# Side-chain preferences of an antibody Fv against UPF0367 protein Pro_0144

A helical glutamine, contacted by both the heavy and the light chain, lies among the many charged residues of this site on the bacterial UPF0367 protein Pro_0144. All structures and effects described here are computed rather than measured, with each effect judged by how a structure prediction rates the interface.

Target sequence: MYLIELALKLSPLPLSVQRKKLEDAKALYNQLKESLKKGDPRLLEISCEQVEDKKIAVLVSEVLAVQMYEKTAGAGGNRRPGFSFDE

Starting Fv: VH: QVQLVQSGAEVKKPGSSVKVSCKASGGTFSYSAISWVRQAPGQGLEYLGYIDVSLGVANYNEKFKGRVTITADKSTSTAYMELSSLRSEDTAVYYCARSPKNKGIFTFGLDVWGQGTMVTVSS VL: DVVMTQSPLSLPVTLGQPASISCRSSQSDDDGVFDLFLNWFQQRPGQSPRRLIYKASNRDSGVPDRFSGSGSGTDFTLKISRVEAEDVGVYYCMQGLTFPRTFGQGTKLEIK

Here is the predicted structure of the unmutated complex.
């Protein structure tokens, strides 16, 4: 399981979606990098593979950063590597 | 089974506008991107832009500097491309092409193409 | 814009012989994902383009197995193992990662 996280300019909590395969996670991550670089599209909608009806829609101009990492069940099971709480 | 059928050929004068239609049948329209690509006589393929049909949001190649408008009508399963301020160098065959939206992303593989619409710009 | 450079631009081939078309991207591929967005199209004379290959190496439905795609990073190849008369036309690679999507210049395949 892989997490794609979007840090927002005006929110401390990131938006996220999940991908089951590394190939699909890398594809999404690189598409998001290109969108941040070019400003295309202006509005981006992304679905999540783990939560069936989860969709996020975000203005690309409001995204600060994108991160991709493998979701692991660390000690305690609620470990969340990411923008705010890396260990 | 997915087909894209485009409107007929057009002859236009410089400075005018053209609007080409692209009707989808035999598949999903709402969960796709419809791209527009043109080909001048004897030349290669040039990408104009696309519309995300479910969002109703279009994205344009900056080369066309706001002369192109791409829209979609879900109720008729039809996409449109309008090109304004026509010049003689806009003479080309204009194609629509589809990319299905897979898990909220497009790979832009352009898996289905329309038959093309010849637009001739001459005085 | 990402430049896709094809070689050769003109490809005369004898019937039954192999053909090979290369495509090079100006965009670096540090994460190794560019192949996922690399496509090949065939345009027969007087027809619209038809997708042959997606994700650099996957044949589309109904495409003969004499067509194969390969490559990764910035360098990609379309091969035809045995050219047939129906293969005459122009072949294009296209990248789908970076907007705007961009095509190679085209390779015109002819029977000599």
């Amino acid at each position: 399981m892989y997490l794609i996280e979007l840090a927002l300019k005006l929110s401390p909590l990131p938006l996220s979606v999940q991908r089951k395969k590394l190939e699909d996670a890398k594809a999404l991550y690189n598409q998001l990098k290109e969108s941040l670089k070019k400003g295309d599209p202006r509005l981006l909608e992304i679905s999540c593979e783990q939560v069936e009806d989860k969709k996020i829609a975000v203005l690309v101009s409001e995204v600060l950063a994108v991160q991709m990492y493998e979701k692991t069940a660390g000690a305690g099971g609620n470990r969340r590597p990411g923008f705010s709480f890396d260990e | 089974q997915v087909q894209l059928v485009q409107s007929g050929a057009e002859v236009k004068k410089p400075g005018s506008s053209v609007k080409v239609s692209c009707k989808a049948s035999g598949g999903t329209f709402s969960y796709s991107a419809i791209s527009w690509v043109r080909q001048a006589p004897g030349q290669g393929l040039e990408y104009l832009g696309y519309i995300d049909v479910s969002l109703g949001v279009a994205n344009y190649n900056e080369k066309f500097k706001g002369r192109v408008t791409i829209t979609a009508d879900k109720s008729t399963s039809t996409a449109y491309m309008e090109l304004s301020s026509l010049r003689s160098e806009d003479t080309a065959v204009y194609y629509c092409a589809r990319s299905p939206k897979n898990k909220g992303i497009f790979t832009f593989g352009l898996d289905v193409w329309g038959q093309g619409t010849m637009v001739t710009v001459s005085s | 814009d990402v430049v896709m450079t094809q070689s050769p631009l003109s490809l005369p081939v004898t019937l039954g012989q192999p053909a090979s078309i290369s495509c090079r991207s100006s965009q670096s591929d540090d994460d190794g994902v560019f192949d996922l967005f690399l496509n090949w199209f065939q345009q027969r004379p007087g027809q619209s383009p038809r997708r042959l290959i997606y994700k650099a190496s996957n044949r589309d439905s109904g495409v003969p197995d004499r067509f194969s795609g390969s490559g990764s990073g910035t360098d990609f190849t379309l091969k035809i193992s045995r050219v047939e008369a129906e293969d005459v036309g122009v072949y294009y690679c296209m990248q789908g990662l970076t907007f705007p999507r961009t095509f190679g210049q085209g390779t015109k395949l002819e029977i000599k």

Binder residues carry the prefix H: (heavy chain) or L: (light chain), and target residues have none. Numbering runs sequentially along each chain and follows no antibody scheme. Each variant is compared with its parent, the best design up to that point.

## CDR-L1 and CDR-H3 around the target helix

L:V33Y, in CDR-L1, makes predicted binding much weaker. The valine packs against K26 and N30 on the target helix, whereas the tyrosine variant cannot be placed reliably. A large aromatic ring may not fit so close to the helix, and valine stays.

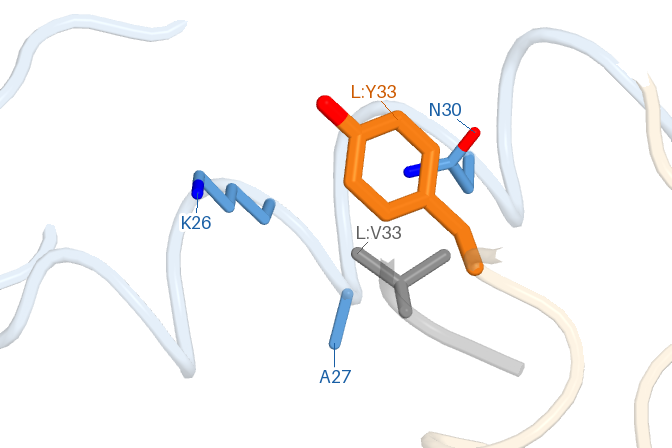
L:V33Y is shown with the old side chain in gray, the new one in orange and target residues K26, A27 and N30 in blue. Throughout, dashed lines are the polar contacts of just the one model drawn; the discussion ignores those that don't recur across predictions.

H:I105V, in CDR-H3, leaves predicted affinity essentially unchanged. Isoleucine only grazes L28 and Q31, and valine packs against both. Either branched hydrophobic residue appears acceptable here, and the parent keeps isoleucine.

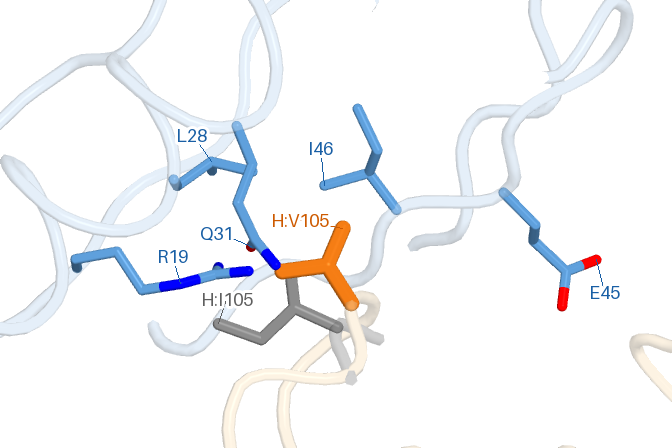
H:I105V is shown with target residues R19, L28, Q31, E45 and I46.

L:D31K, in CDR-L1, is strongly disfavored by the calculation. Aspartate forms a hydrogen bond with N30 and a salt bridge with K33, but the lysine variant yields no dependable pose. Reversing the charge near K26 and K33 plausibly turns attraction into repulsion. Aspartate is retained.

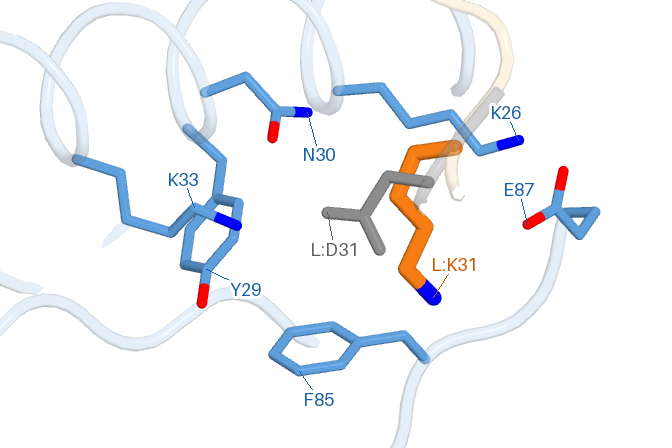
L:D31K appears with nearby target residues, including K26, Y29, N30 and K33.

With H:G104I, in CDR-H3, predicted affinity increases. Glycine makes a backbone hydrogen bond to S47, while isoleucine makes one to R19 and packs against D24 and E49. Its neighbor H:I105 gains contact with A27, and H:K103 loses both its packing and its salt bridge with E49. The added hydrocarbon probably covers enough surface to outweigh that loss. This variant becomes the parent.

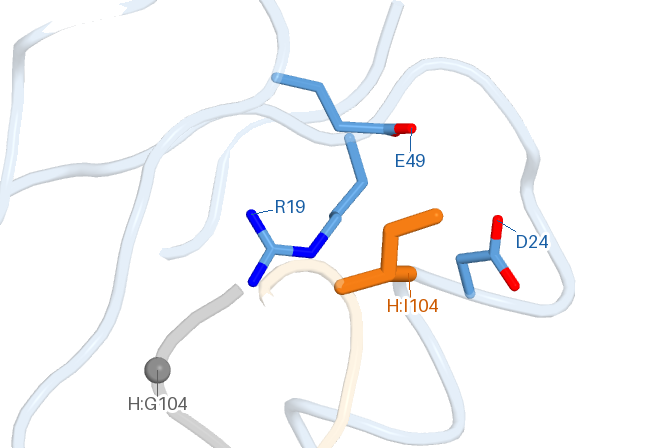
H:G104I is shown with target residues R19, D24 and E49, with the old binder superimposed on the new pose.

L:V33T gives weaker predicted binding and is set aside. Valine rests on K26 and N30, but the placement of the threonine variant is too uncertain to assign contacts. The two side chains have nearly the same shape, which suggests that the cost lies in exchanging a methyl for a hydroxyl.

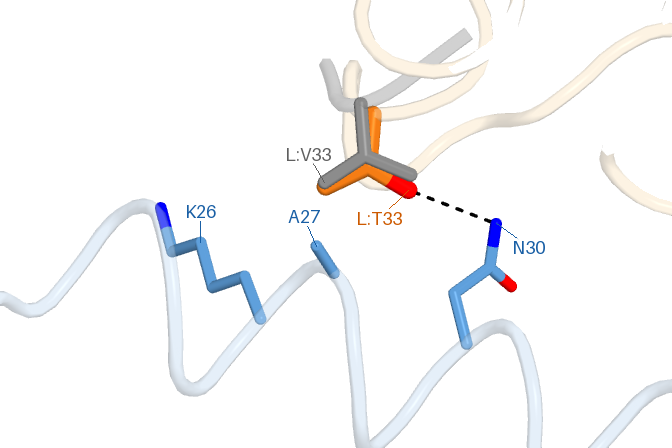
L:V33T appears beside target residues K26, A27 and N30.

## CDR-L1 along E23 to Q31

L:D35R is favored by the calculation. Aspartate has no persistent contact with the target, whereas arginine forms a salt bridge with E23. The longer, positive side chain can reach this carboxylate, and removing a negative charge from its vicinity may also help. The substitution joins H:G104I in the parent.

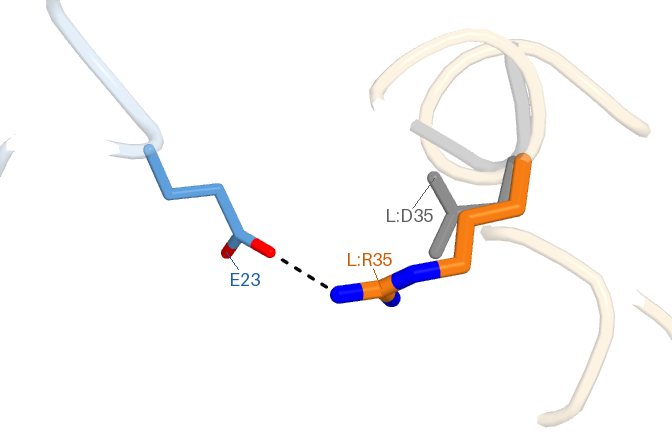
L:D35R is shown with target residue E23.

When L:V33T is made in this new parent, predicted affinity decreases sharply. Valine now packs against K26, A27 and N30, while threonine keeps K26 and A27 but loses N30. A salt bridge gained between H:K101 and E45 does not compensate. The position again seems to need a fully nonpolar side chain, and valine remains.

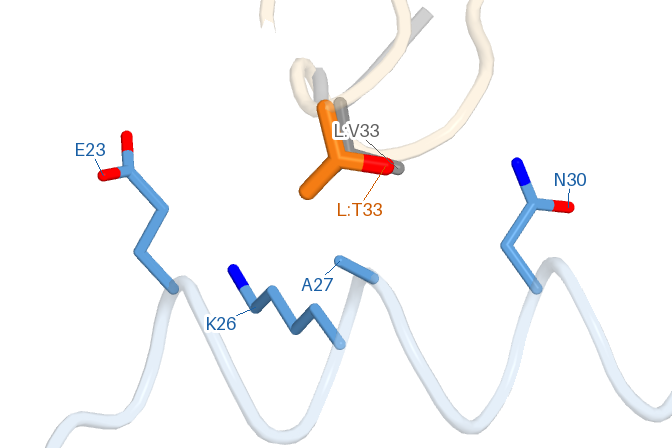
L:V33T is shown with target residues E23, K26, A27 and N30.

Predicted binding is weaker with L:F37Y. Phenylalanine lies against A27 and Q31. Tyrosine still packs on A27 and hydrogen bonds to its backbone, but gives up Q31. Elsewhere, L:L97 loses contact with N30 and H:K101 gains a salt bridge with E45. Accommodating the hydroxyl may cost more in packing than the new bond returns, and the parent keeps phenylalanine.

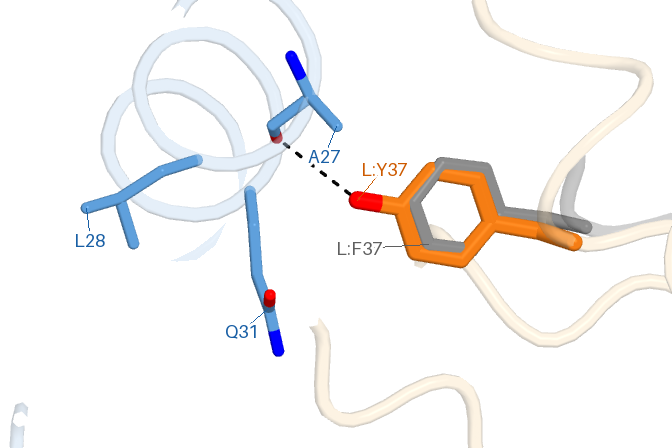
L:F37Y appears with target residues A27, L28 and Q31.

L:V33E causes a large decrease in predicted affinity. Glutamate packs against K26 and forms a salt bridge with it, but lacks valine's contacts with A27 and N30. The heavy chain's contacts also change: H:Y31 and H:S54 gain hydrogen bonds to K55 and E45, respectively, and H:L55 meets L44. Meanwhile H:V57 leaves L43, H:N59 leaves P41 and H:K103 loses its backbone bond to S47. Such scattered changes suggest that the Fv shifts to accommodate the longer, charged residue. The variant is dropped.

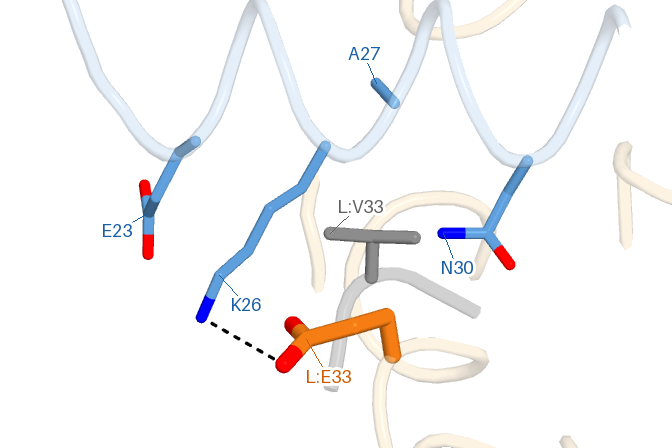
L:V33E is drawn with target residues E23, K26, A27 and N30.

L:V33L is heavily disfavored by the calculation and is not kept. In place of valine's fit against K26, A27 and N30, there is no trustworthy pose. Hydrophobicity alone therefore seems insufficient. Taken together, tyrosine, threonine, glutamate and leucine point to a space that needs a side chain both small and nonpolar.

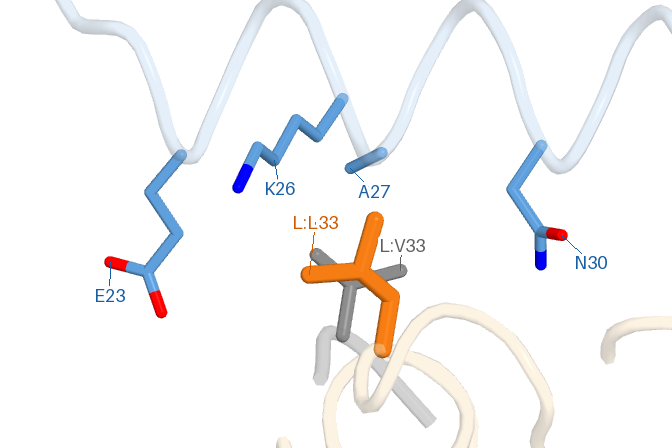
L:V33L appears beside target residues E23, K26, A27 and N30.

## The light chain at E34 and E23

L:L97K, in CDR-L3, makes predicted binding far weaker. Leucine spans N30, Q31 and E34, while lysine touches only N30 and forms no salt bridge with E34. The hydrogen bond from L:Q27 to E34 disappears, as does the packing of L:V33 on A27 and H:N59 on P41. New salt bridges (H:K101 with E45, L:D31 with K33) and packing of H:L55 on L44 do not offset the losses. Leucine, which is retained, probably suits this spot because it covers the hydrocarbon portions of polar side chains.

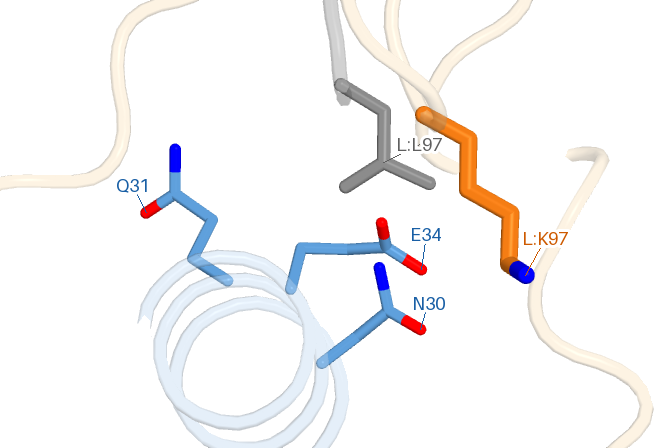
L:L97K is shown with target residues N30, Q31 and E34.

Predicted affinity increases with L:T98A, the next position in CDR-L3. Threonine hydrogen bonds to E34 and packs against E34 and K38. Alanine keeps only the packing on E34, and L:F99 loses its contact with D40. These contact changes do not explain the gain. The substitution is carried forward.

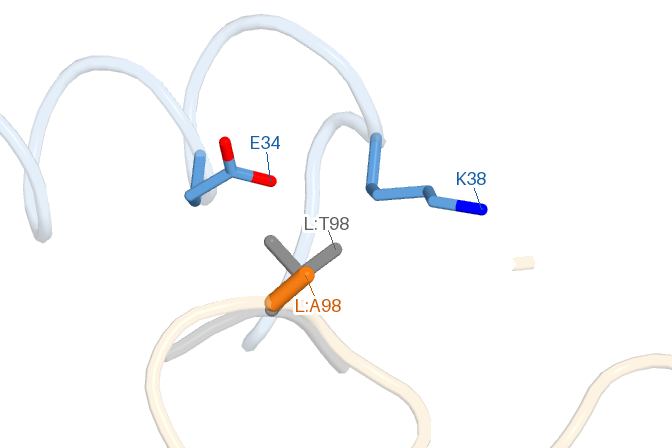
L:T98A is drawn with target residues E34 and K38.

L:L36N, in CDR-L1, is disfavored by the calculation. Leucine packs against E23, and asparagine does the same while adding a hydrogen bond to it. One possible reason is that the bond fails to repay the cost of removing water from the amide. Leucine stays in the parent.

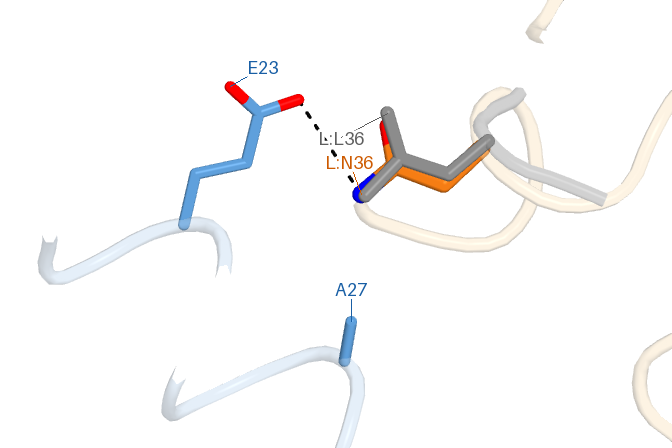
L:L36N appears with target residues E23 and A27.

## The heavy chain at Q31 and P41

For H:F106T, in CDR-H3, predicted binding is stronger. Both residues make a backbone hydrogen bond to Q31, but only phenylalanine also packs against it. With threonine in place, H:I105 gains packing on L28 and Q31, and H:K103 loses its backbone bond to S47. Removing the ring may let the adjacent isoleucine settle against the helix. This variant becomes the parent.

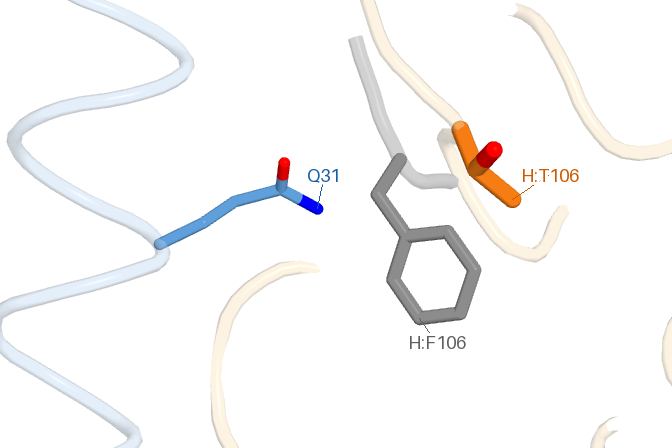
H:F106T is shown with target residue Q31.

H:Y50G, in CDR-H2, greatly decreases predicted affinity. Tyrosine makes only a glancing contact with P41, and glycine makes no lasting contact at all. However, the hydrogen bond from H:N59 to D40 and the salt bridge from L:D1 to K38 are both lost. The tyrosine probably supports the surrounding binder structure in a way that flexible glycine cannot, and it is retained.

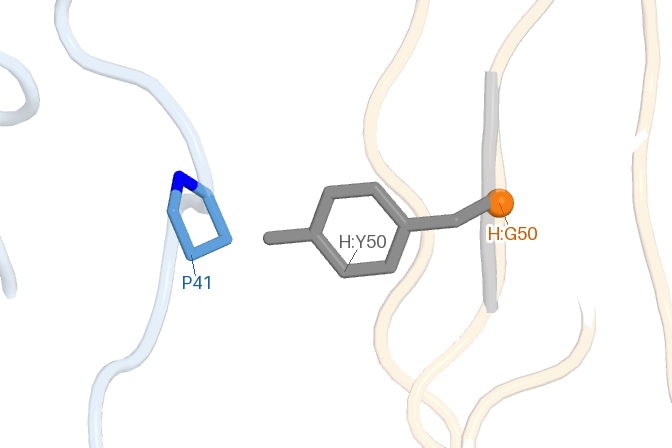
H:Y50G is drawn with target residue P41.

## The whole interface

The best design of the series combines H:G104I/H:F106T/L:D35R/L:T98A. Its predicted binding is much stronger than that of the starting Fv, and its interface is modelled with confidence.

Final Fv: VH: QVQLVQSGAEVKKPGSSVKVSCKASGGTFSYSAISWVRQAPGQGLEYLGYIDVSLGVANYNEKFKGRVTITADKSTSTAYMELSSLRSEDTAVYYCARSPKNKIITTFGLDVWGQGTMVTVSS VL: DVVMTQSPLSLPVTLGQPASISCRSSQSDDDGVFRLFLNWFQQRPGQSPRRLIYKASNRDSGVPDRFSGSGSGTDFTLKISRVEAEDVGVYYCMQGLAFPRTFGQGTKLEIK

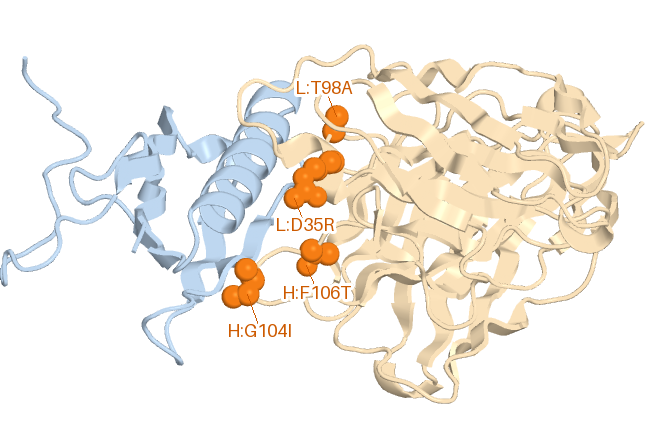
The final complex is shown with the target in pale blue, the binder in pale orange and the side chains that differ from the start as orange spheres.

Along the target helix, the predictions favor closely fitted nonpolar side chains: valine at L:33, leucine at L:36 and L:97, and phenylalanine at L:37. Complementary charges flank this patch, with aspartate at L:31 near K26 and N30 and arginine at L:35 facing E23. Beside E34, alanine is preferred to threonine at L:98.

In CDR-H3, the calculation favors isoleucine over glycine at H:104, against D24 and E49, and accepts either isoleucine or valine at H:105. It prefers threonine to phenylalanine at H:106, with the loop making backbone hydrogen bonds to R19 and Q31. CDR-H2 covers D40, P41, L43 and E45, and tyrosine is favored over glycine at H:50 despite its slight direct contact.

The predictions argue against extra bulk or polarity at L:33, lysine at L:31 or L:97, and removal of the H:50 side chain. They also disfavor trading fitted nonpolar residues for polar bonds: the variants that gain a salt bridge or hydrogen bond at L:33, L:36 or L:37 all have lower predicted affinity.